# Designing a minibinder against a DUF4258 protein

The target was a DUF4258 domain-containing protein, shown here with a sequence that may cover just one domain: MLVYIEVLSKLGQQIRTTKRHWDAIVGKHESVTGLEEQVKETLRNPAYVRLSKEDKAVYLYYAPYGGYFLCVVCRHLNGDGFIITAYLTDKIKKGVTVYETD

Its site combined a helical stretch (R20, H21, A24, K28), strands (R75, F82, I84, T85) and loops (T18, E54, D55).

The starting design was a 66-residue minibinder: QELEEFLLAVDEYFEKFYKQGEKAKKSGDLAAYKAAYEAVVAELEKKGLKNAVEFMESIYRVLKNQ

Predicted structure:
């Protein structure tokens, strides 16, 4: 079984990643080391979700974390989805808002 | 079964692109970075894995800006 993270997102997509892919994300963005549960929670209950202007299949899920936002960047594929990357940021990327919590 | 084949392909080919691509990016060789992406896509196209090709394209677009 290759799946390391699997969670049903707020937008109804089953989002997955593998351990090797997660390790690569952490290698690039060390600030998300150990944040697997926070990544899952961001996908389950984001504060905002933005659709990428550059790629119509790419969605950016944001949730507040420690004075920053945790951003989880995913590609959706007709009921499934896959994590591209994740990082902490103080800025929400411009794009079309497809979800915002009350 | 198609999902499992997709996951295996992405797991293998993402790591391959990531290692070669990050090395190229750190050295400032953007042509080598793009070539690493294109090599992975070529292999996935030979295998007929269209969804994996599209996923790698999204990965390339996102990661080149980071």
């Amino acid at each position: 079984m290759l799946v390391y993270i699997e969670v049903l997102s707020k937008l109804g997509q089953q989002i997955r990643t593998t351990k090797r892919h997660w390790d690569a994300i952490v290698g690039k963005h060390e600030s998300v080391t150990g944040l697997e549960e926070q990544v899952k929670e961001t996908l389950r209950n984001p504060a905002y979700v933005r659709l990428s202007k550059e790629d119509k299949a790419v969605y950016l899920y944001y949730a507040p974390y420690g004075g920053y936002f945790l951003c989880v960047v995913c590609r959706h594929l007709n009921g499934d989805g896959f994590i591209i990357t994740a990082y902490l940021t103080d800025k929400i990327k411009k794009g079309v808002t497809v979800y915002e919590t009350d | 079964q198609e999902l499992e084949e997709f996951l295996l392909a992405v797991d293998e080919y993402f790591e391959k692109f990531y290692k070669q691509g990050e090395k190229a990016k750190k050295s400032g060789d953007l042509a080598a970075y793009k070539a690493a992406y294109e090599a992975v896509v070529a292999e996935l196209e030979k295998k007929g894995l269209k969804n994996a090709v599209e996923f790698m394209e999204s990965i390339y677009r996102v990661l080149k800006n980071q």

Its helices 1 and 3 faced the site. Every structure and binding effect here is a computed prediction, not a measurement. Each round changed the binder and compared it with the parent, the best design up to that point.

## 1. F14S

The takeaway for F14S was that predicted binding held steady. In helix 1, F14 had rested against the target's H21 and A24. Serine instead hydrogen-bonded to H21, while the binder's Y18 gained contacts with H21 and the I84 backbone, perhaps compensating for the missing ring. The parent stayed.

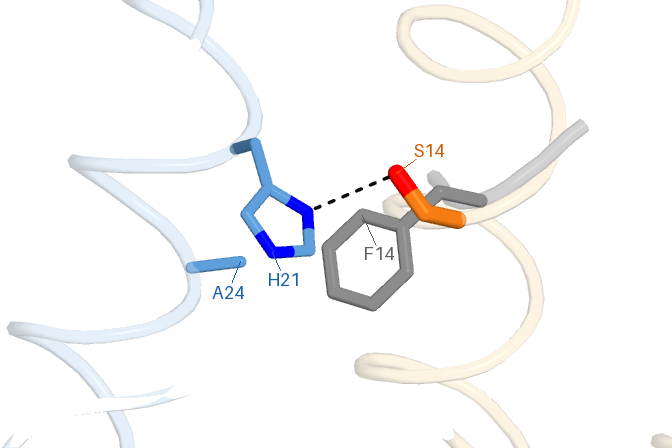
F14S beside target H21 and A24, with the old side chain gray, the new one orange and target residues blue. The close-ups each come from a single predicted structure, whose polar contacts are dashed; a bond that most other predictions lack is treated as absent in the text.

## 2. S58F

The S58F mutant looked like a large step backward in predicted binding. In helix 3, S58 had hydrogen-bonded to the target's D55 and R75. Phenylalanine touched both, plus target A57 and V58, but cannot form those bonds. Extra bulk apparently made a poor substitute for polar pairing.

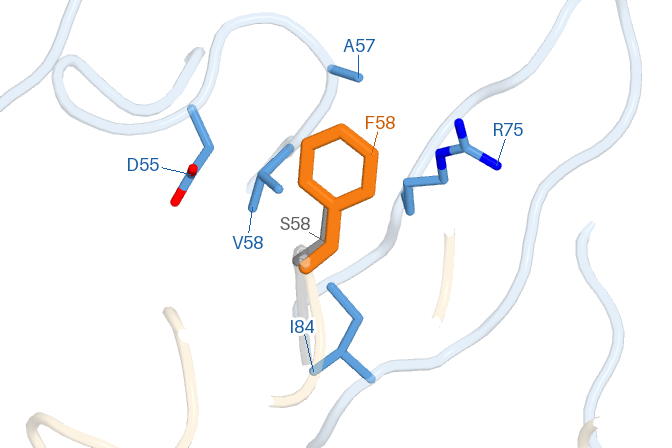
S58F with target D55, A57, V58 and R75.

## 3. D11N/F55E

The prediction was that D11N/F55E greatly weakened binding. In helix 1, D11 had formed a hydrogen bond to target T18 and a salt bridge to R20. In helix 3, F55 had nestled among target H21, R75, F82 and I84. The variant could not be placed reliably, so neither new contacts nor individual blame could be assigned.

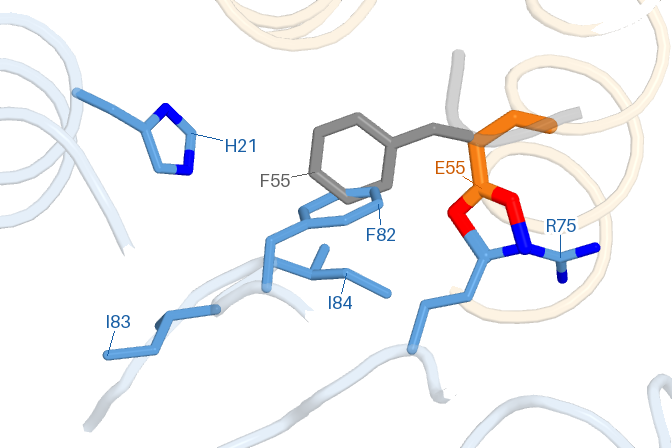
F55E with target H21, R75, F82 and I84.

## 4. V62Y

In the V62Y variant, the modelled interaction was weakened. In helix 3, V62 had fitted against the target's V73 and I84. Tyrosine reached L60 and T85 and hydrogen-bonded to Y87 and K93, but left I84. The binder's Q66 also lost its bond to target H29. A compact side chain probably suited this hydrophobic patch better.

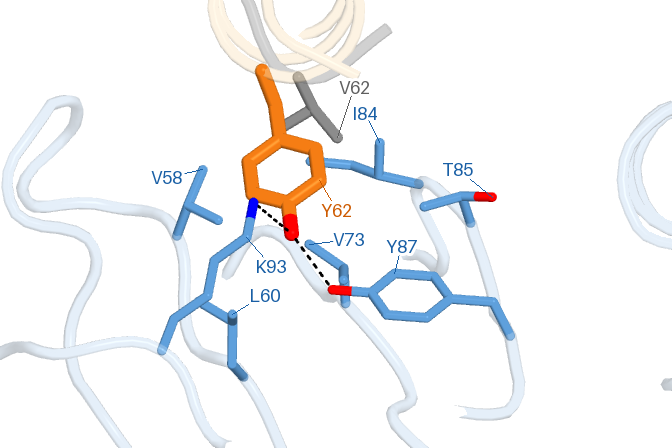
V62Y with target V73, I84, Y87 and K93.

## 5. D11Q/F55D

For D11Q/F55D, the takeaway was that predicted binding deteriorated. The pose shifted, with glutamine leaving target T18 and R20 for M1 and F82. The new aspartate formed a salt bridge to target R75 but gave up the ring's other contacts. The binder's L3, F6 and L7 also left F82. Either change could have driven this.

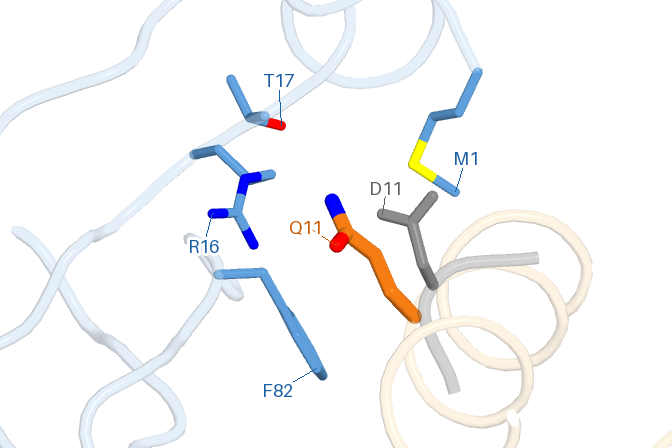
D11Q with target M1 and F82, the old binder laid onto the new pose.

## 6. D11E/E15V

The D11E/E15V mutant looked like an improvement in computed binding. The longer E11 kept the hydrogen bond to target T18 and reached the backbone of R20. One turn along helix 1, V15 lay against R20, and the binder's Y18 gained contact with target K28. The salt bridges to R20 disappeared, suggesting that close fit could replace charge pairing there. Both changes entered the new parent, their contributions unseparated.

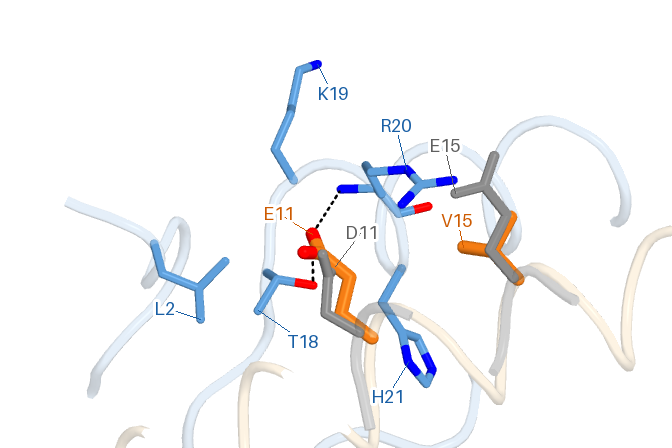
D11E/E15V with target T18 and R20.

## 7. L7I/F55T

L7I/F55T was expected to weaken binding. In helix 1, L7 had touched target L2 and F82, whereas isoleucine met only M1. Threonine at 55 hydrogen-bonded to target R75 but lost H21, F82 and I84. The binder's L3 and F6 left F82 too, so thinner hydrophobic cover was a plausible cause.

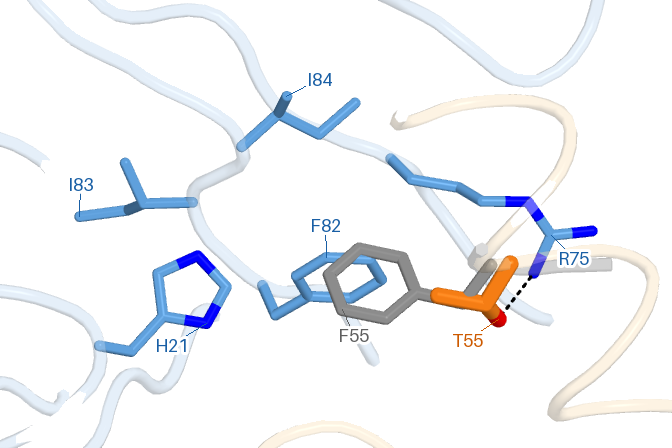
F55T with target H21, R75, F82 and I84.

## 8. N65K

In the N65K variant, the predicted interaction was preserved. At the end of helix 3, N65 had only grazed the target's E54, and lysine formed a salt bridge with it. Such peripheral pairs often add little because water competes for the charges. The parent kept N65.

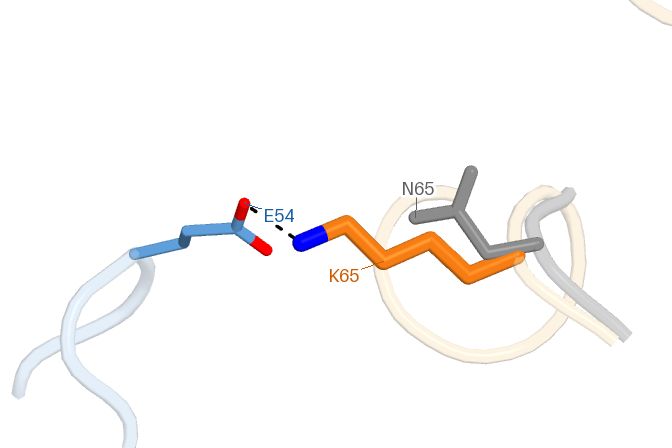
N65K with target E54.

## 9. F6L/F55Y

The takeaway for F6L/F55Y was weaker predicted binding. In helix 1, F6 had leaned on target F82, while leucine merely brushed L77. Tyrosine at 55 kept target R75 and F82 and added L77, but lost H21 and I84. Its hydroxyl may have displaced the ring, although F6L could equally have caused the decline.

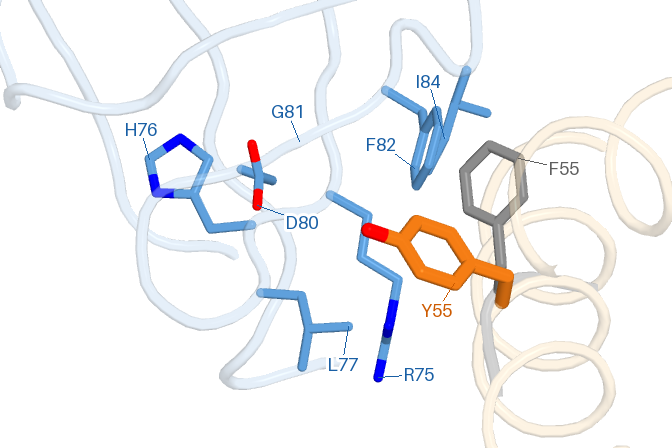
F55Y with target R75, L77, F82 and I84.

## 10. F14L

The F14L mutant looked like a step backward in modelled binding. Leucine kept target H21 but lost A24, and the binder's E11 and Y18 lost hydrogen bonds to the backbone of the target's helix. Since serine had been tolerated, ring loss alone could not explain this; leucine's branched shape may have unsettled its neighbours.

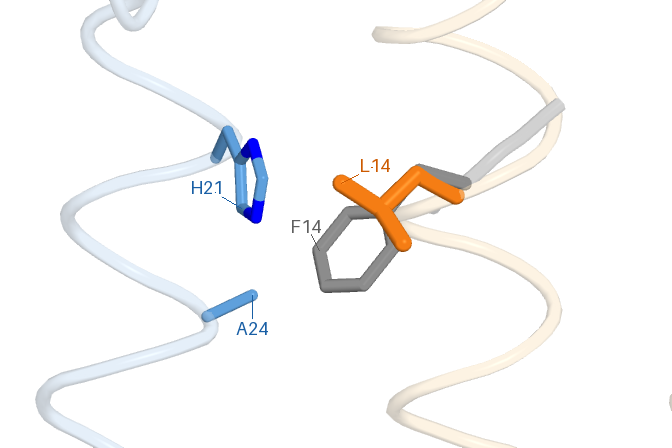
F14L with target H21 and A24.

## 11. I59A

I59A was predicted to strengthen binding. In helix 3, I59 had pressed against target I84, which alanine hardly reached. The binder's F14 also lost target A24, and Y18 lost its backbone bonds to A24 and K28. These losses did not explain the gain, though alanine may have eased crowding or stabilized the helix. I59A joined the parent.

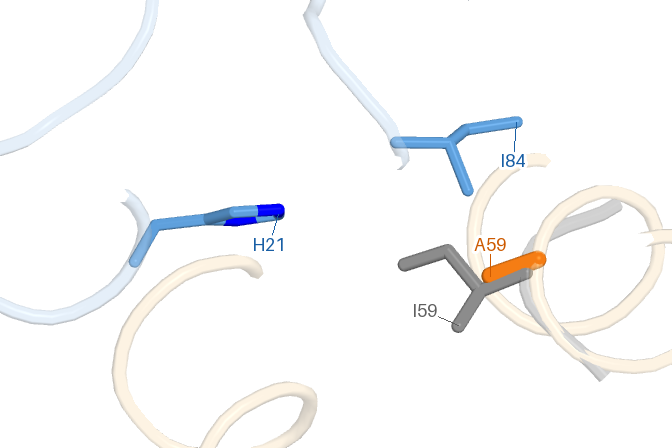
I59A with target H21 and I84.

## 12. F14T/S58N

In the F14T/S58N variant, the computed interaction was greatly weakened. Threonine only skimmed target H21, which F14 had contacted. Asparagine retained serine's hydrogen bonds to target D55 and R75 and added contact with V58, while the binder's E11 lost its bond to the R20 backbone. Keeping the bonds at 58 was not enough, but neither change could be singled out.

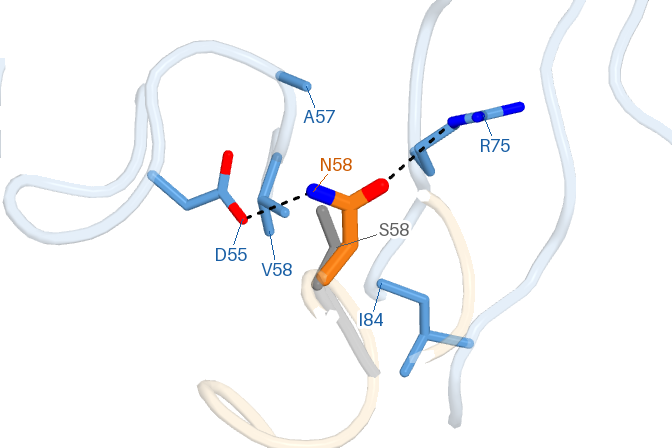
S58N with target D55, V58 and R75.

## 13. M56F

The takeaway for M56F was that predicted binding deteriorated sharply. Neither side chain at this helix 3 position touched the target consistently, so the contacts offered no explanation. The rigid ring may have disturbed the binder's own packing.

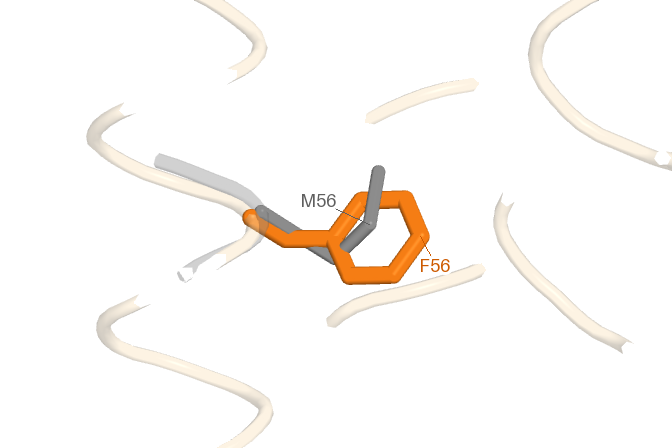
M56F, with no target residue near enough to draw.

## 14. E11L/L63Q

The E11L/L63Q mutant looked like a major step backward in predicted binding. Leucine at 11 touched target T17, T18 and F82 but lost glutamate's hydrogen bonds to T18 and R20. In helix 3, glutamine exchanged L63's contact with target T85 for hydrogen bonding to K28. Each change reversed a side chain's polarity, and either might have been costly.

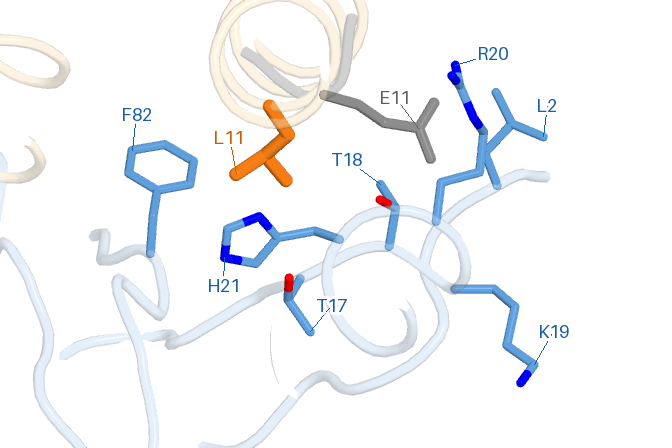
E11L with target T17, T18, R20 and F82.

## 15. Y18M

Y18M was expected to strengthen binding. In helix 1, methionine touched target A24 and K28, just as tyrosine had. Around it, the binder's F14 regained A24, F55 reached I83 and L63 met K28. The slimmer, flexible side chain probably let both helices settle more closely. Y18M was carried into the parent.

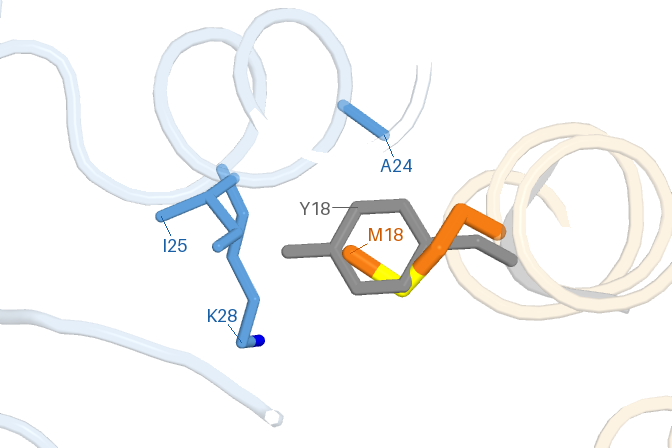
Y18M with target A24, I25 and K28.

## 16. F55D

In the F55D variant, the modelled interaction was much weakened. Aspartate formed a salt bridge to target R75 and still touched F82, but lost H21, I83 and I84. The binder's L3 and L7 also left F82. Made alone, this change suggested that charge pairing could not replace the hydrophobic ring, consistent with the earlier double variants.

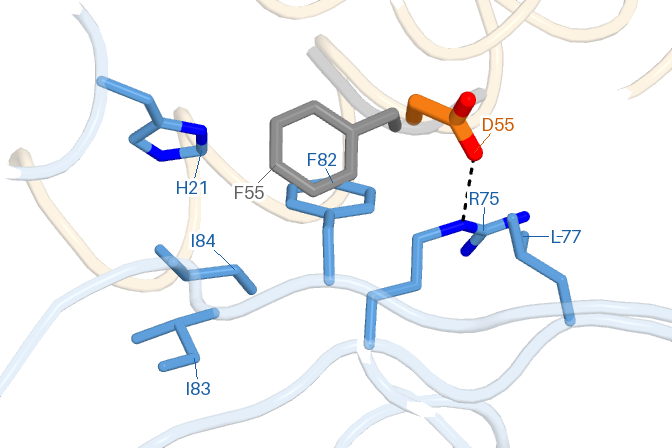
F55D with target H21, R75, F82, I83 and I84.

## 17. E11Y

For E11Y, the takeaway was a steep fall in predicted binding. Tyrosine touched target T18, R20 and H21 and hydrogen-bonded to R20, but lost glutamate's bonds to T18 and the R20 backbone. The binder's F14 lost A24 and F55 lost I83, suggesting that the ring disturbed the wider fit.

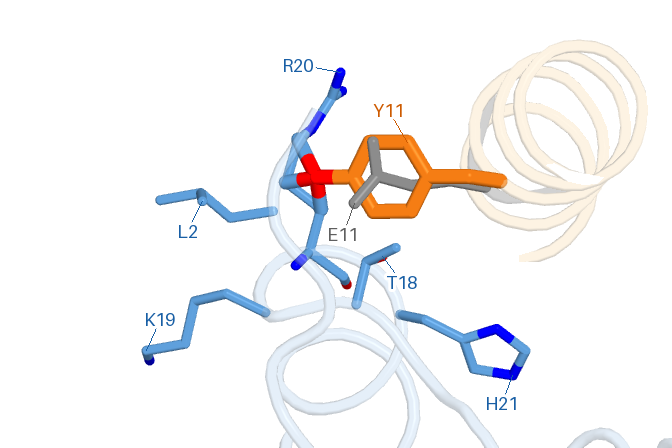
E11Y with target T18, R20 and H21.

## 18. F14W

The F14W mutant looked like a large step backward in computed binding. Tryptophan kept target H21 and A24 and added I25, but the binder's E11 lost its R20 backbone bond and F55 lost I83. The larger ring may have wedged the surfaces apart.

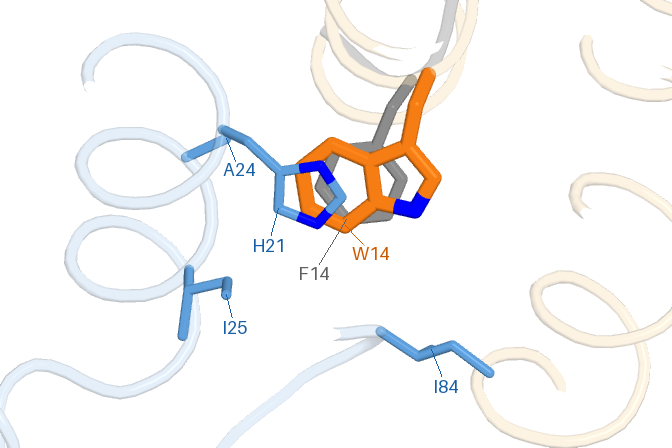
F14W with target H21, A24 and I25.

## What the predictions favored

The best design carried D11E/E15V/Y18M/I59A and was predicted to bind far better than the start, with a confidently modelled interface: QELEEFLLAVEEYFVKFMKQGEKAKKSGDLAAYKAAYEAVVAELEKKGLKNAVEFMESAYRVLKNQ

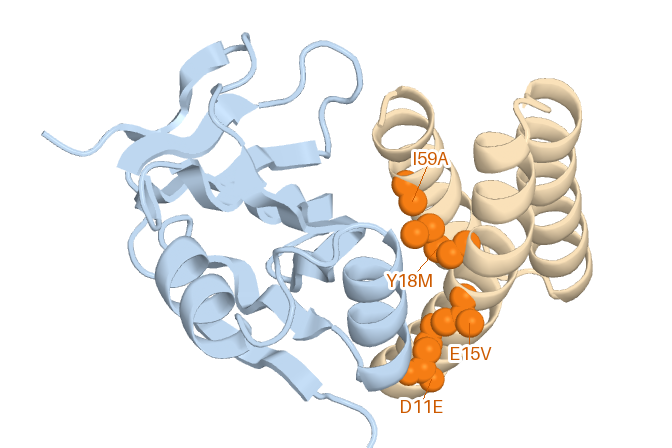
The final complex, with the target pale blue, the binder pale orange and the changed side chains as orange spheres.

The predictions favored a hydrophobic centre, with binder F55 among target H21, R75, F82, I83 and I84. Binder L3, F6 and L7 covered F82, while compact V62 met V73 and I84. Position 59 did better as alanine than isoleucine.

Along the target's helix, they favored hydrogen-bonding E11 together with nonpolar V15, and flexible M18 against A24 and K28. Position 14 accepted phenylalanine or, in the starting design, serine. At the target's D55 and R75, the preference was for small, polar S58.

The changes to avoid, by these predictions, were a charge at binder position 55, aromatic rings at 11, 56, 58 or 62, and leucine or tryptophan at 14. Added salt bridges brought no predicted gain, whereas a well-fitting smaller side chain sometimes did.